# Designing a minibinder for a MafI family immunity protein

The starting design is an 85-residue minibinder that lays its first two helices against a mostly helical face of its target, a MafI family immunity protein from Cupriavidus. All structures and outcomes described here are computed predictions, not experimental measurements.

Target sequence: MTADPDHYAKLEKLLRDALDQVSTVLPERDKTDVSEYLDYGEYGVAYELLTFVLDKQQIAHPKELRQAGGEMGLLE

Starting design: MSNLSPLDKLRYNGLRDALRIVKERLPGLSKEEQAAARGGIAQYVLRIIEENPGISEEEVEEILRELEEKPGEVLERYEELKKNQ

The predicted pose of the binder on its target:
């Protein structure tokens, strides 16, 4: 149940949608690093890196990012 | 102001170093081994952040230095932390 493939596909879509919404304002290096963690299935790490970069640049978090964080239990 | 706190330095540089170290220092590993190494280093960094909110600048610098110089030992420590997973 907790290893449901649809759960991981949903997380990936949420995180990629969030990344897409902010990709034009992120440094290319940060965008690439987040995307690589997503490619490798490290969704919690991708979330942590993306939220950090957005906070430091004072960019609003897309709602999909907050939703992914809630799904993983990582929200503050 | 672009100064990062010790925790911010560890988070940003540690997670970026995990990607670079696997690409540059461990290219002979299989895809599965690279994924495990990358995830292991990244999760080790995040675990230290969670467990050490008052970490000092000096401790962060030592952790980042260990990642660069001795990534195998860092991975071994993380594997011991999760041995009962």
């Amino acid at each position: 149940m907790t290893a449901d493939p649809d759960h991981y596909a949903k997380l990936e879509k949420l995180l990629r949608d969030a990344l897409d919404q902010v990709s034009t304002v992120l440094p290319e290096r940060d965008k690439t690093d987040v995307s690589e963690y997503l490619d490798y299935g490290e969704y919690g790490v991708a979330y942590e890196l993306l939220t950090f970069v957005l906070d430091k640049q004072q960019i609003a978090h897309p709602k999909e990012l907050r939703q992914a964080g809630g799904e993983m239990g990582l929200l503050e | 102001m672009s100064n990062l706190s010790p925790l911010d330095k560890l988070r940003y540089n540690g997670l970026r170093d995990a990607l670079r170290i696997v690409k540059e220092r461990l290219p002979g590993l299989s895809k599965e081994e690279q994924a495990a190494a990358r995830g292991g280093i990244a999760q080790y960094v995040l675990r230290i952040i969670e467990e050490n909110p008052g970490i000092s600048e000096e401790e962060v610098e030592e952790i980042l230095r260990e990642l660069e110089e001795k990534p195998g030992e860092v991975l071994e420590r993380y594997e011991e932390l999760k041995k009962n997973q």

In the middle of the interface, binder residues Y12, L15, L19, A42 and L46 cover a hydrophobic patch made of the target's Y37, V45, L49 and F52. Salt bridges surround it, pairing the binder's D8, R11, R16 and K23 with the target's K56, E48, D33 and E36, respectively. From helix 2, binder R38 rests on target Y40, and binder Q43 hydrogen bonds to E42 in a target loop. Each round makes one replacement in the working design, meaning the best binder so far.

1. Would A18I leave the binder holding the target any differently from the starting design? Yes, it is predicted to bind more weakly. A18, in helix 1, only grazes target Y37, and with isoleucine there the binder has no reliably modelled placement. A larger, branched side chain may crowd the tyrosine, so a light contact need not mean there is room to fill. The alanine stays.

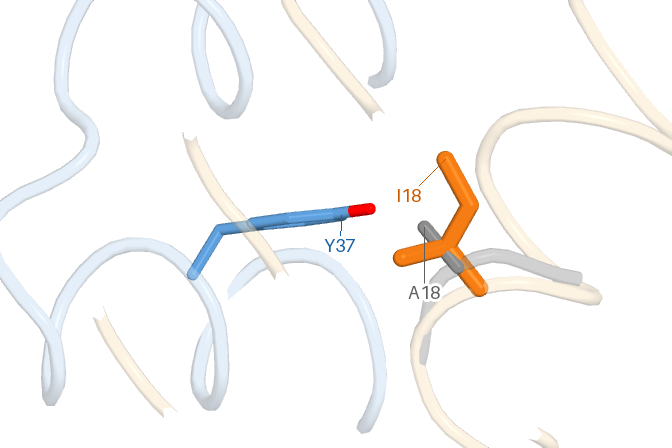
A18I beside target Y37, with the old side chain in gray, the new one in orange and the target residue in blue. Each close-up shows one of several predicted models, with close polar atoms joined by dashes; some don't hold up in repeat predictions, and the text doesn't count them.

2. What happens to binding in the D8P variant? It is predicted to fall sharply. D8, in helix 1, lies against target F52 and K56 and forms a salt bridge with the lysine. The variant yields no trustworthy bound arrangement. Proline removes the negative charge and lacks the backbone amide hydrogen that a helix uses for bonding, and either change could explain the loss. The replacement is dropped.

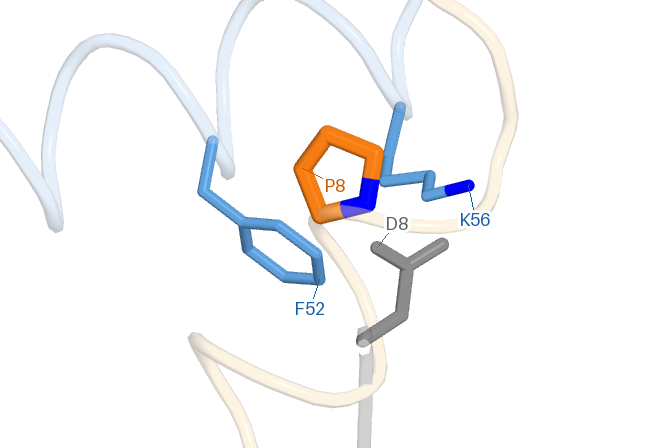
D8P near target F52 and K56, with the variant laid onto the earlier design's pose.

3. Had the binder carried L15V, would it hold the target more firmly? No, far less firmly, according to the prediction. L15, in helix 1, nestles against target V45 and L49 while its backbone hydrogen bonds to target Y37. With valine, the binder's position becomes uncertain. Valine is also hydrophobic, but it is shorter and less suited to a helix, so it probably cannot fill the same space. Leucine remains.

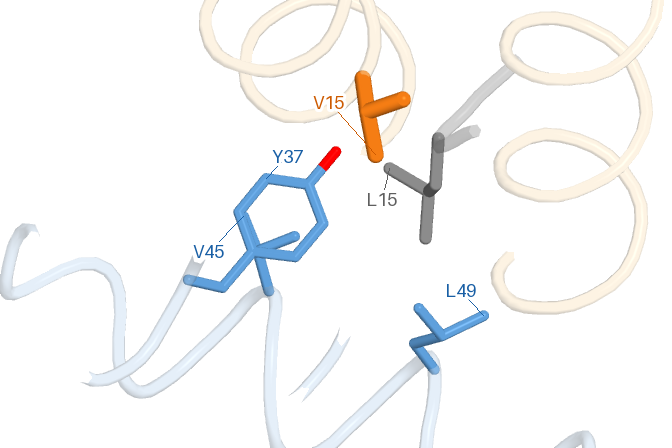
L15V with target Y37, V45 and L49.

4. Does A42F impair binding to the target? Yes, predicted binding is impaired. The methyl group of A42, in helix 2, sits against target Y37 and V45, and no dependable complex emerges with phenylalanine in its place. The ring would suit these hydrophobic neighbours chemically, but it probably needs more room than they leave. The working design is still the starting one.

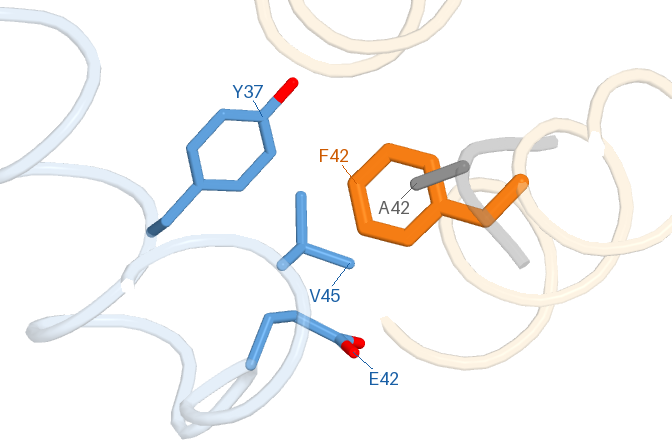
A42F with target Y37, E42 and V45.

5. Would K23S change how the binder holds the target? Yes, it is predicted to bind much more strongly. K23, in helix 1, forms a salt bridge with target E36, whereas serine makes no lasting contact with the target. The bridge from binder R16 to target D33 also disappears. These contacts do not explain the gain, although exposed salt bridges often contribute little because water competes for both charges. K23S enters the working design.

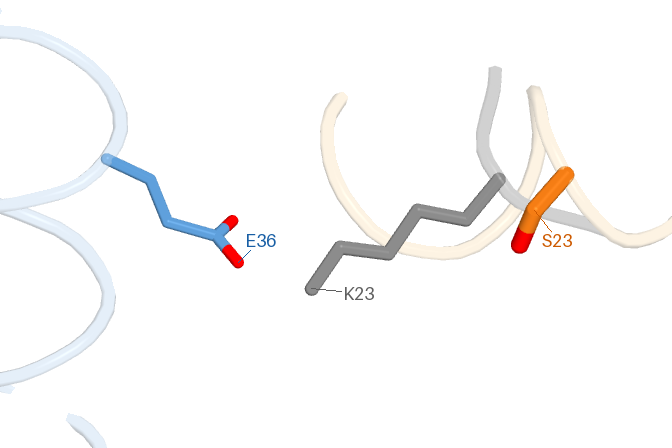
K23S with target E36.

6. What happens to binding when Y12I is added? The prediction is a steep drop. Y12, in helix 1, hydrogen bonds to target D30 and presses against that residue, L49 and F52. Isoleucine only brushes them, the binder shifts, and a hydrogen bond that binder R38 makes to target Y40 in the working design is lost. Tyrosine seems to suit this mixed surface by offering both a broad ring and a polar tip, and it is retained.

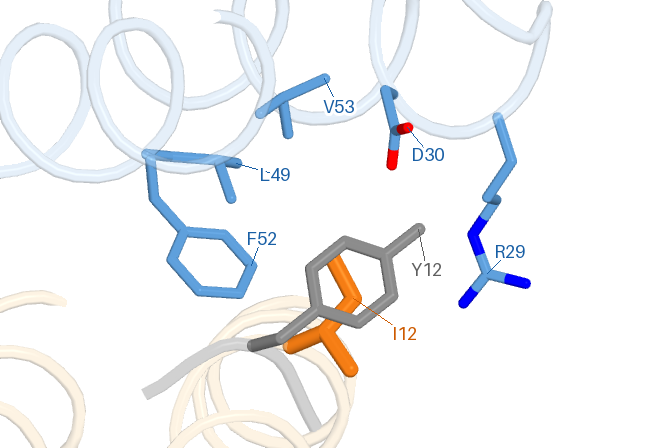
Y12I among target R29, D30, L49, F52 and V53.

7. With K23S now in place, would L15V give a firmer hold? No, the modelled hold is again far weaker. Leucine's fit against target V45 and L49, with its backbone hydrogen bond to Y37, gives way to a complex too uncertain to interpret. The same result in both backgrounds suggests that the need for leucine's shape is local. L15 stays.

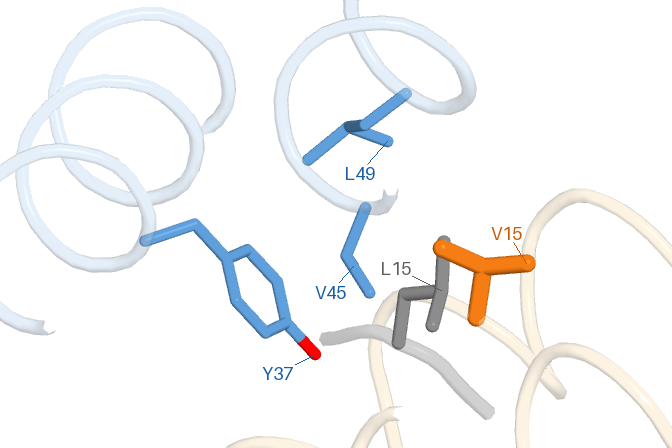
L15V in the K23S background, with target Y37, V45 and L49.

8. Does A42Q impair binding? Yes, predicted binding suffers badly. Alanine tucks against target Y37 and V45, but with glutamine the binder cannot be placed reliably. Glutamine is flexible and polar where phenylalanine is rigid and hydrophobic, so their shared problem is plausibly size. Burying an amide without a partner could add a further cost. The working design is unchanged.

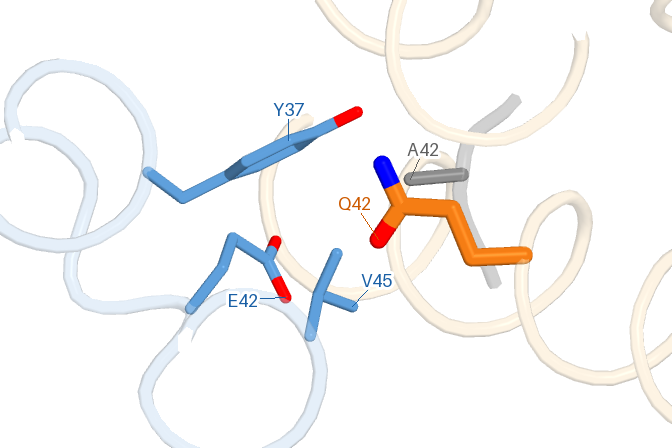
A42Q with target Y37, E42 and V45.

9. Would L46A make any difference to binding? Yes, the binder is expected to bind much more weakly. L46 reaches from helix 2 to target V45 and E48, and the alanine variant has no convincing bound position. Alanine is comfortable in a helix, so the likelier cause is the loss of hydrophobic bulk over V45 and the carbon stem of E48. L46 is kept.

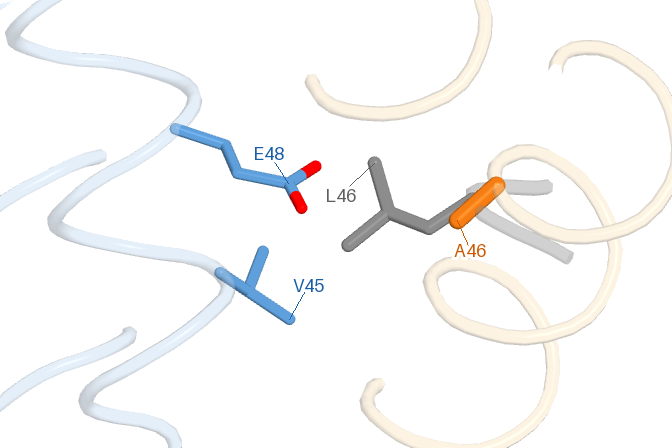
L46A with target V45 and E48.

10. What happens to binding in the L67I variant? It is predicted to go up. Position 67 lies in helix 3, and neither leucine nor isoleucine keeps up any contact with the target, so the interface offers no direct explanation. Moving the side chain's branch point might adjust how the binder's own helices fit together, but that is conjecture. L67I joins K23S in the working design.

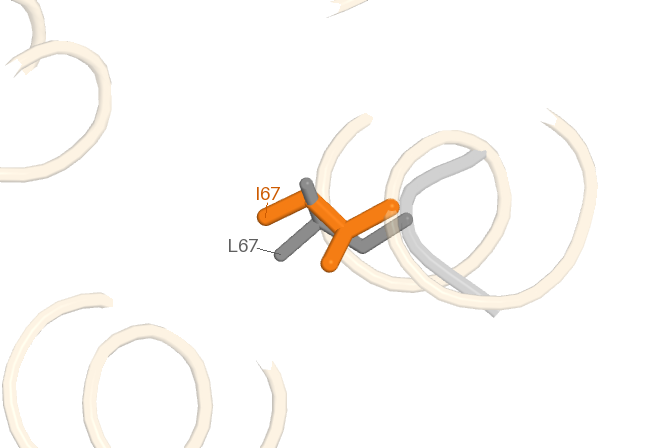
L67I, with no target residue close enough to be drawn.

11. Had the working design included G39A, would it grip the target more firmly? No, its computed grip would be far weaker. G39, in helix 2, just skims E42 in the target's loop, and alanine makes fuller contact with it. More contact is not always useful: the added methyl group may intrude where the helix passes close to the loop, or shield the charged glutamate from water. Glycine stays.

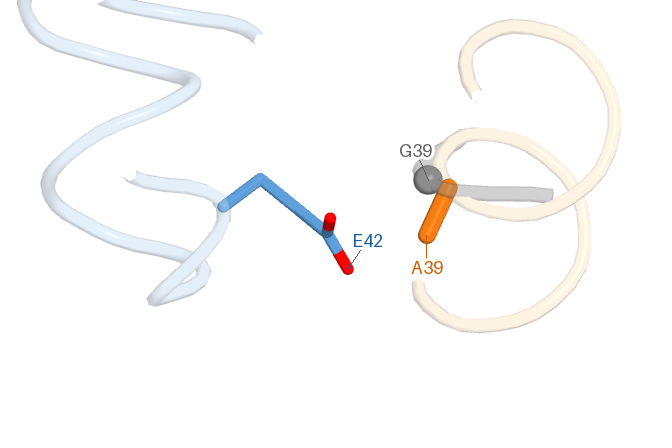
G39A with target E42.

12. Does R38I impair binding? No, predicted binding is left about the same. R38, in helix 2, both leans on target Y40 and hydrogen bonds to it. Isoleucine gives up the hydrogen bond but lies against target Y37 as well as Y40, so the extra hydrophobic contact may offset the polar one lost. With no clear gain, the working design keeps arginine.

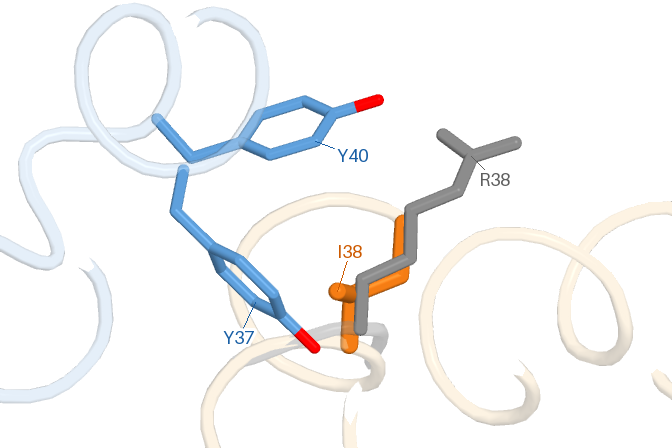
R38I with target Y37 and Y40.

13. Would R38F leave the binder binding any differently? Yes, far more weakly in the prediction. In place of arginine's contact and hydrogen bond with target Y40, there is no well-defined complex to inspect. Since isoleucine is tolerated, losing the charge or the hydrogen bond is unlikely to be the whole cause. More probably, a wide, rigid ring fits poorly beside the target's tyrosines. R38 remains.

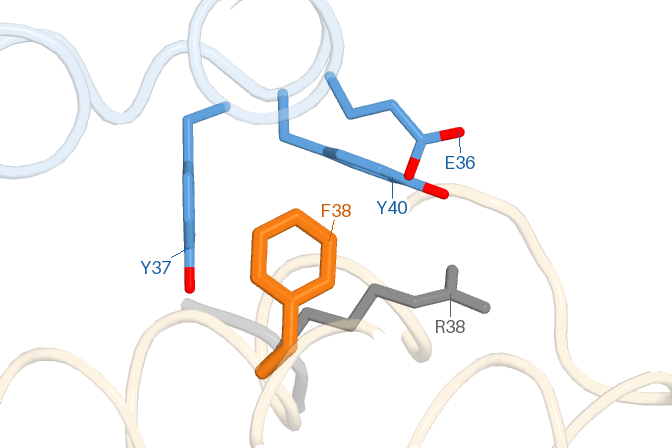
R38F with target E36, Y37 and Y40.

14. What happens to binding with D8E? It is expected to rise. Like aspartate, glutamate touches target F52 and forms a salt bridge with K56, though it no longer lies snugly against the lysine. Binder M1 now settles against K56. The extra methylene may let the charges meet more comfortably, and glutamate favors a helix more than aspartate or proline does. D8E is carried forward with K23S and L67I.

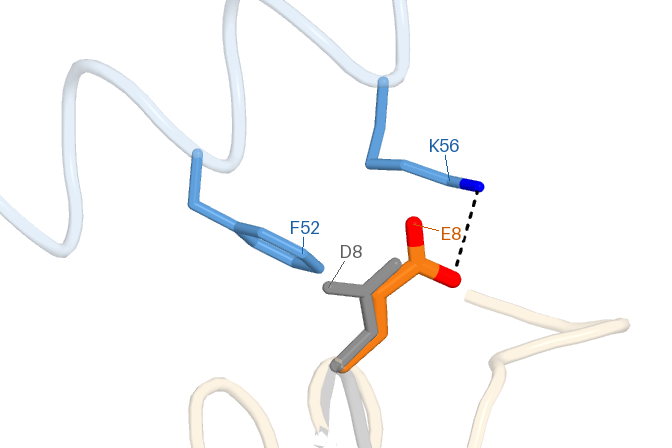
D8E with target F52 and K56.

15. If the binder also had A35F, would it hold on more firmly? No, the predicted hold is less firm. A35, in helix 2, rests on target Y40, and phenylalanine does too, so the contacts leave the decline unexplained. Aromatic rings can pair well, but the geometry here may not reward the added bulk. The replacement is set aside.

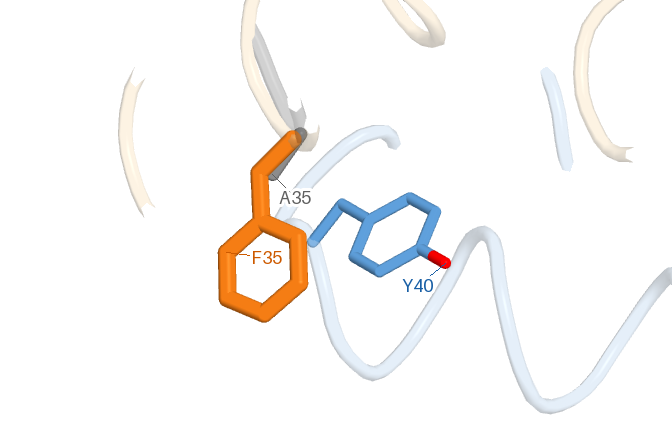
A35F with target Y40.

16. Does R11H impair binding? Yes, modelled binding is weaker. R11, in helix 1, forms a salt bridge with target E48 and lies along F52. Histidine touches both residues and hydrogen bonds to the backbone of E48, but the salt bridge is gone. Being shorter and mostly uncharged at neutral pH, it probably complements this acidic spot less well. Arginine is retained.

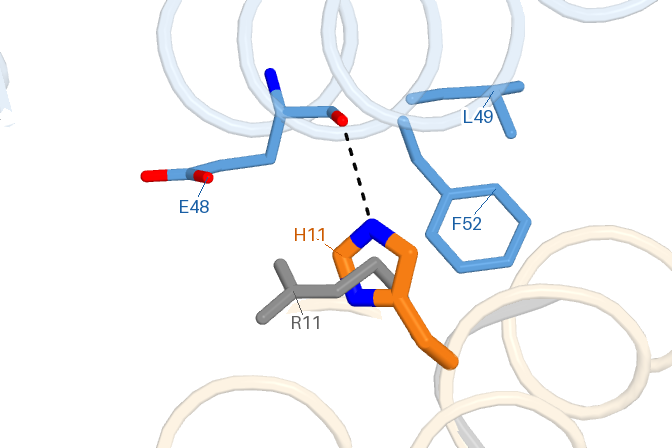
R11H with target E48, L49 and F52.

17. Would Y12V alter binding relative to the working design? Yes, it is predicted to weaken greatly. Y12 by now lies against target V53 as well as D30, L49 and F52, and still hydrogen bonds to D30. Valine keeps only the contact with F52. As with isoleucine, a short, branched side chain seems unable to span the site, though neither round separates the value of the ring from that of its hydroxyl. Y12 stays.

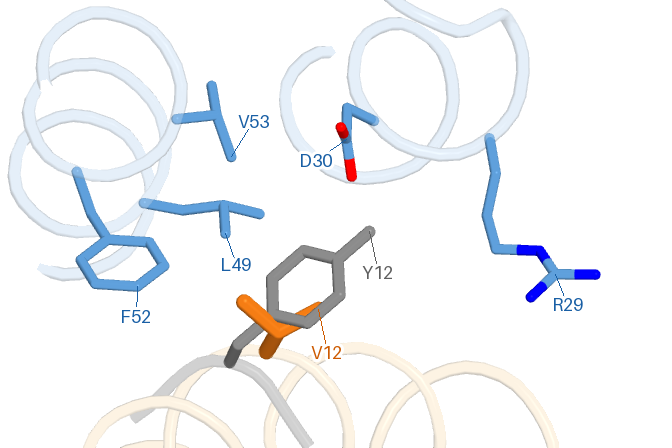
Y12V among target R29, D30, L49, F52 and V53.

18. What happens to binding in the A42V variant? Computed binding goes down a long way. Although larger than alanine, valine makes only glancing contact with target Y37 and V45. Elsewhere, binder R11, L15 and A35 lose their contacts with target F52, L49 and Y40, respectively, while binder M1 meets target V53 and binder L4 meets target K56. The extra bulk appears to wedge the central surfaces apart, which would also fit the phenylalanine and glutamine results. Alanine is kept.

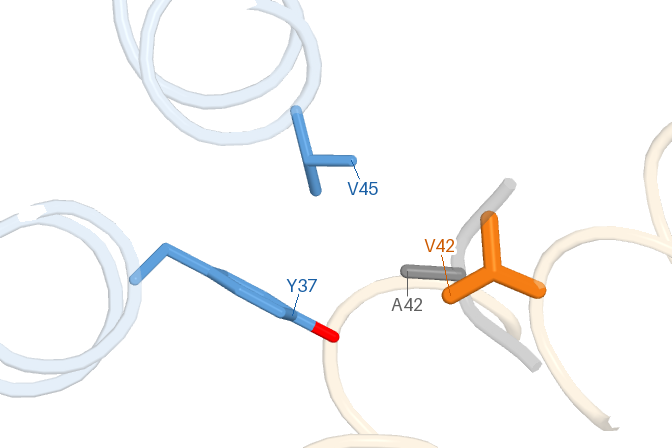
A42V with target Y37 and V45.

The best design overall is D8E+K23S+L67I. It is predicted to bind far better than the starting design, and its interface is modelled with confidence.

Final design: MSNLSPLEKLRYNGLRDALRIVSERLPGLSKEEQAAARGGIAQYVLRIIEENPGISEEEVEEILREIEEKPGEVLERYEELKKNQ

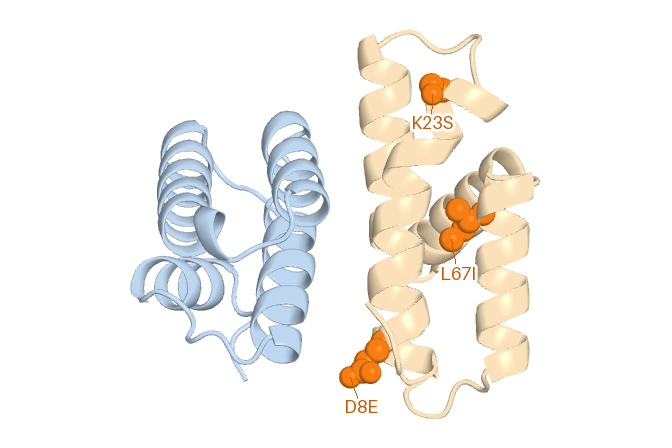
The whole final complex, with the target in pale blue, the binder in pale orange and the side chains of D8E+K23S+L67I as orange spheres.

What, then, does this target want from a binder? The predictions favor a closely fitted hydrophobic centre. On the binder, that means leucine at 15 over target V45 and L49, leucine at 46 against target V45 and E48, and tyrosine at 12, stretching from target D30 to L49, F52 and V53. Where helix 2 approaches target Y37, Y40, E42 and V45, they favor small side chains: alanine at 35 and 42, and glycine at 39.

Around that centre, the predictions favor glutamate at binder position 8 for target K56 and arginine at 11 for target E48, while 38 accepts arginine or isoleucine beside target Y40. The final model also has binder R16 paired again with target D33, binder Q43 hydrogen bonded to target E42, and binder M1 and L19 against the target, though no round tests these positions. Serine at 23 and isoleucine at 67 improve predicted binding without any persistent target contact.

The predictions argue against shrinking binder positions 12, 15 or 46, enlarging 18, 35, 39 or 42, and placing proline at 8, histidine at 11 or phenylalanine at 38.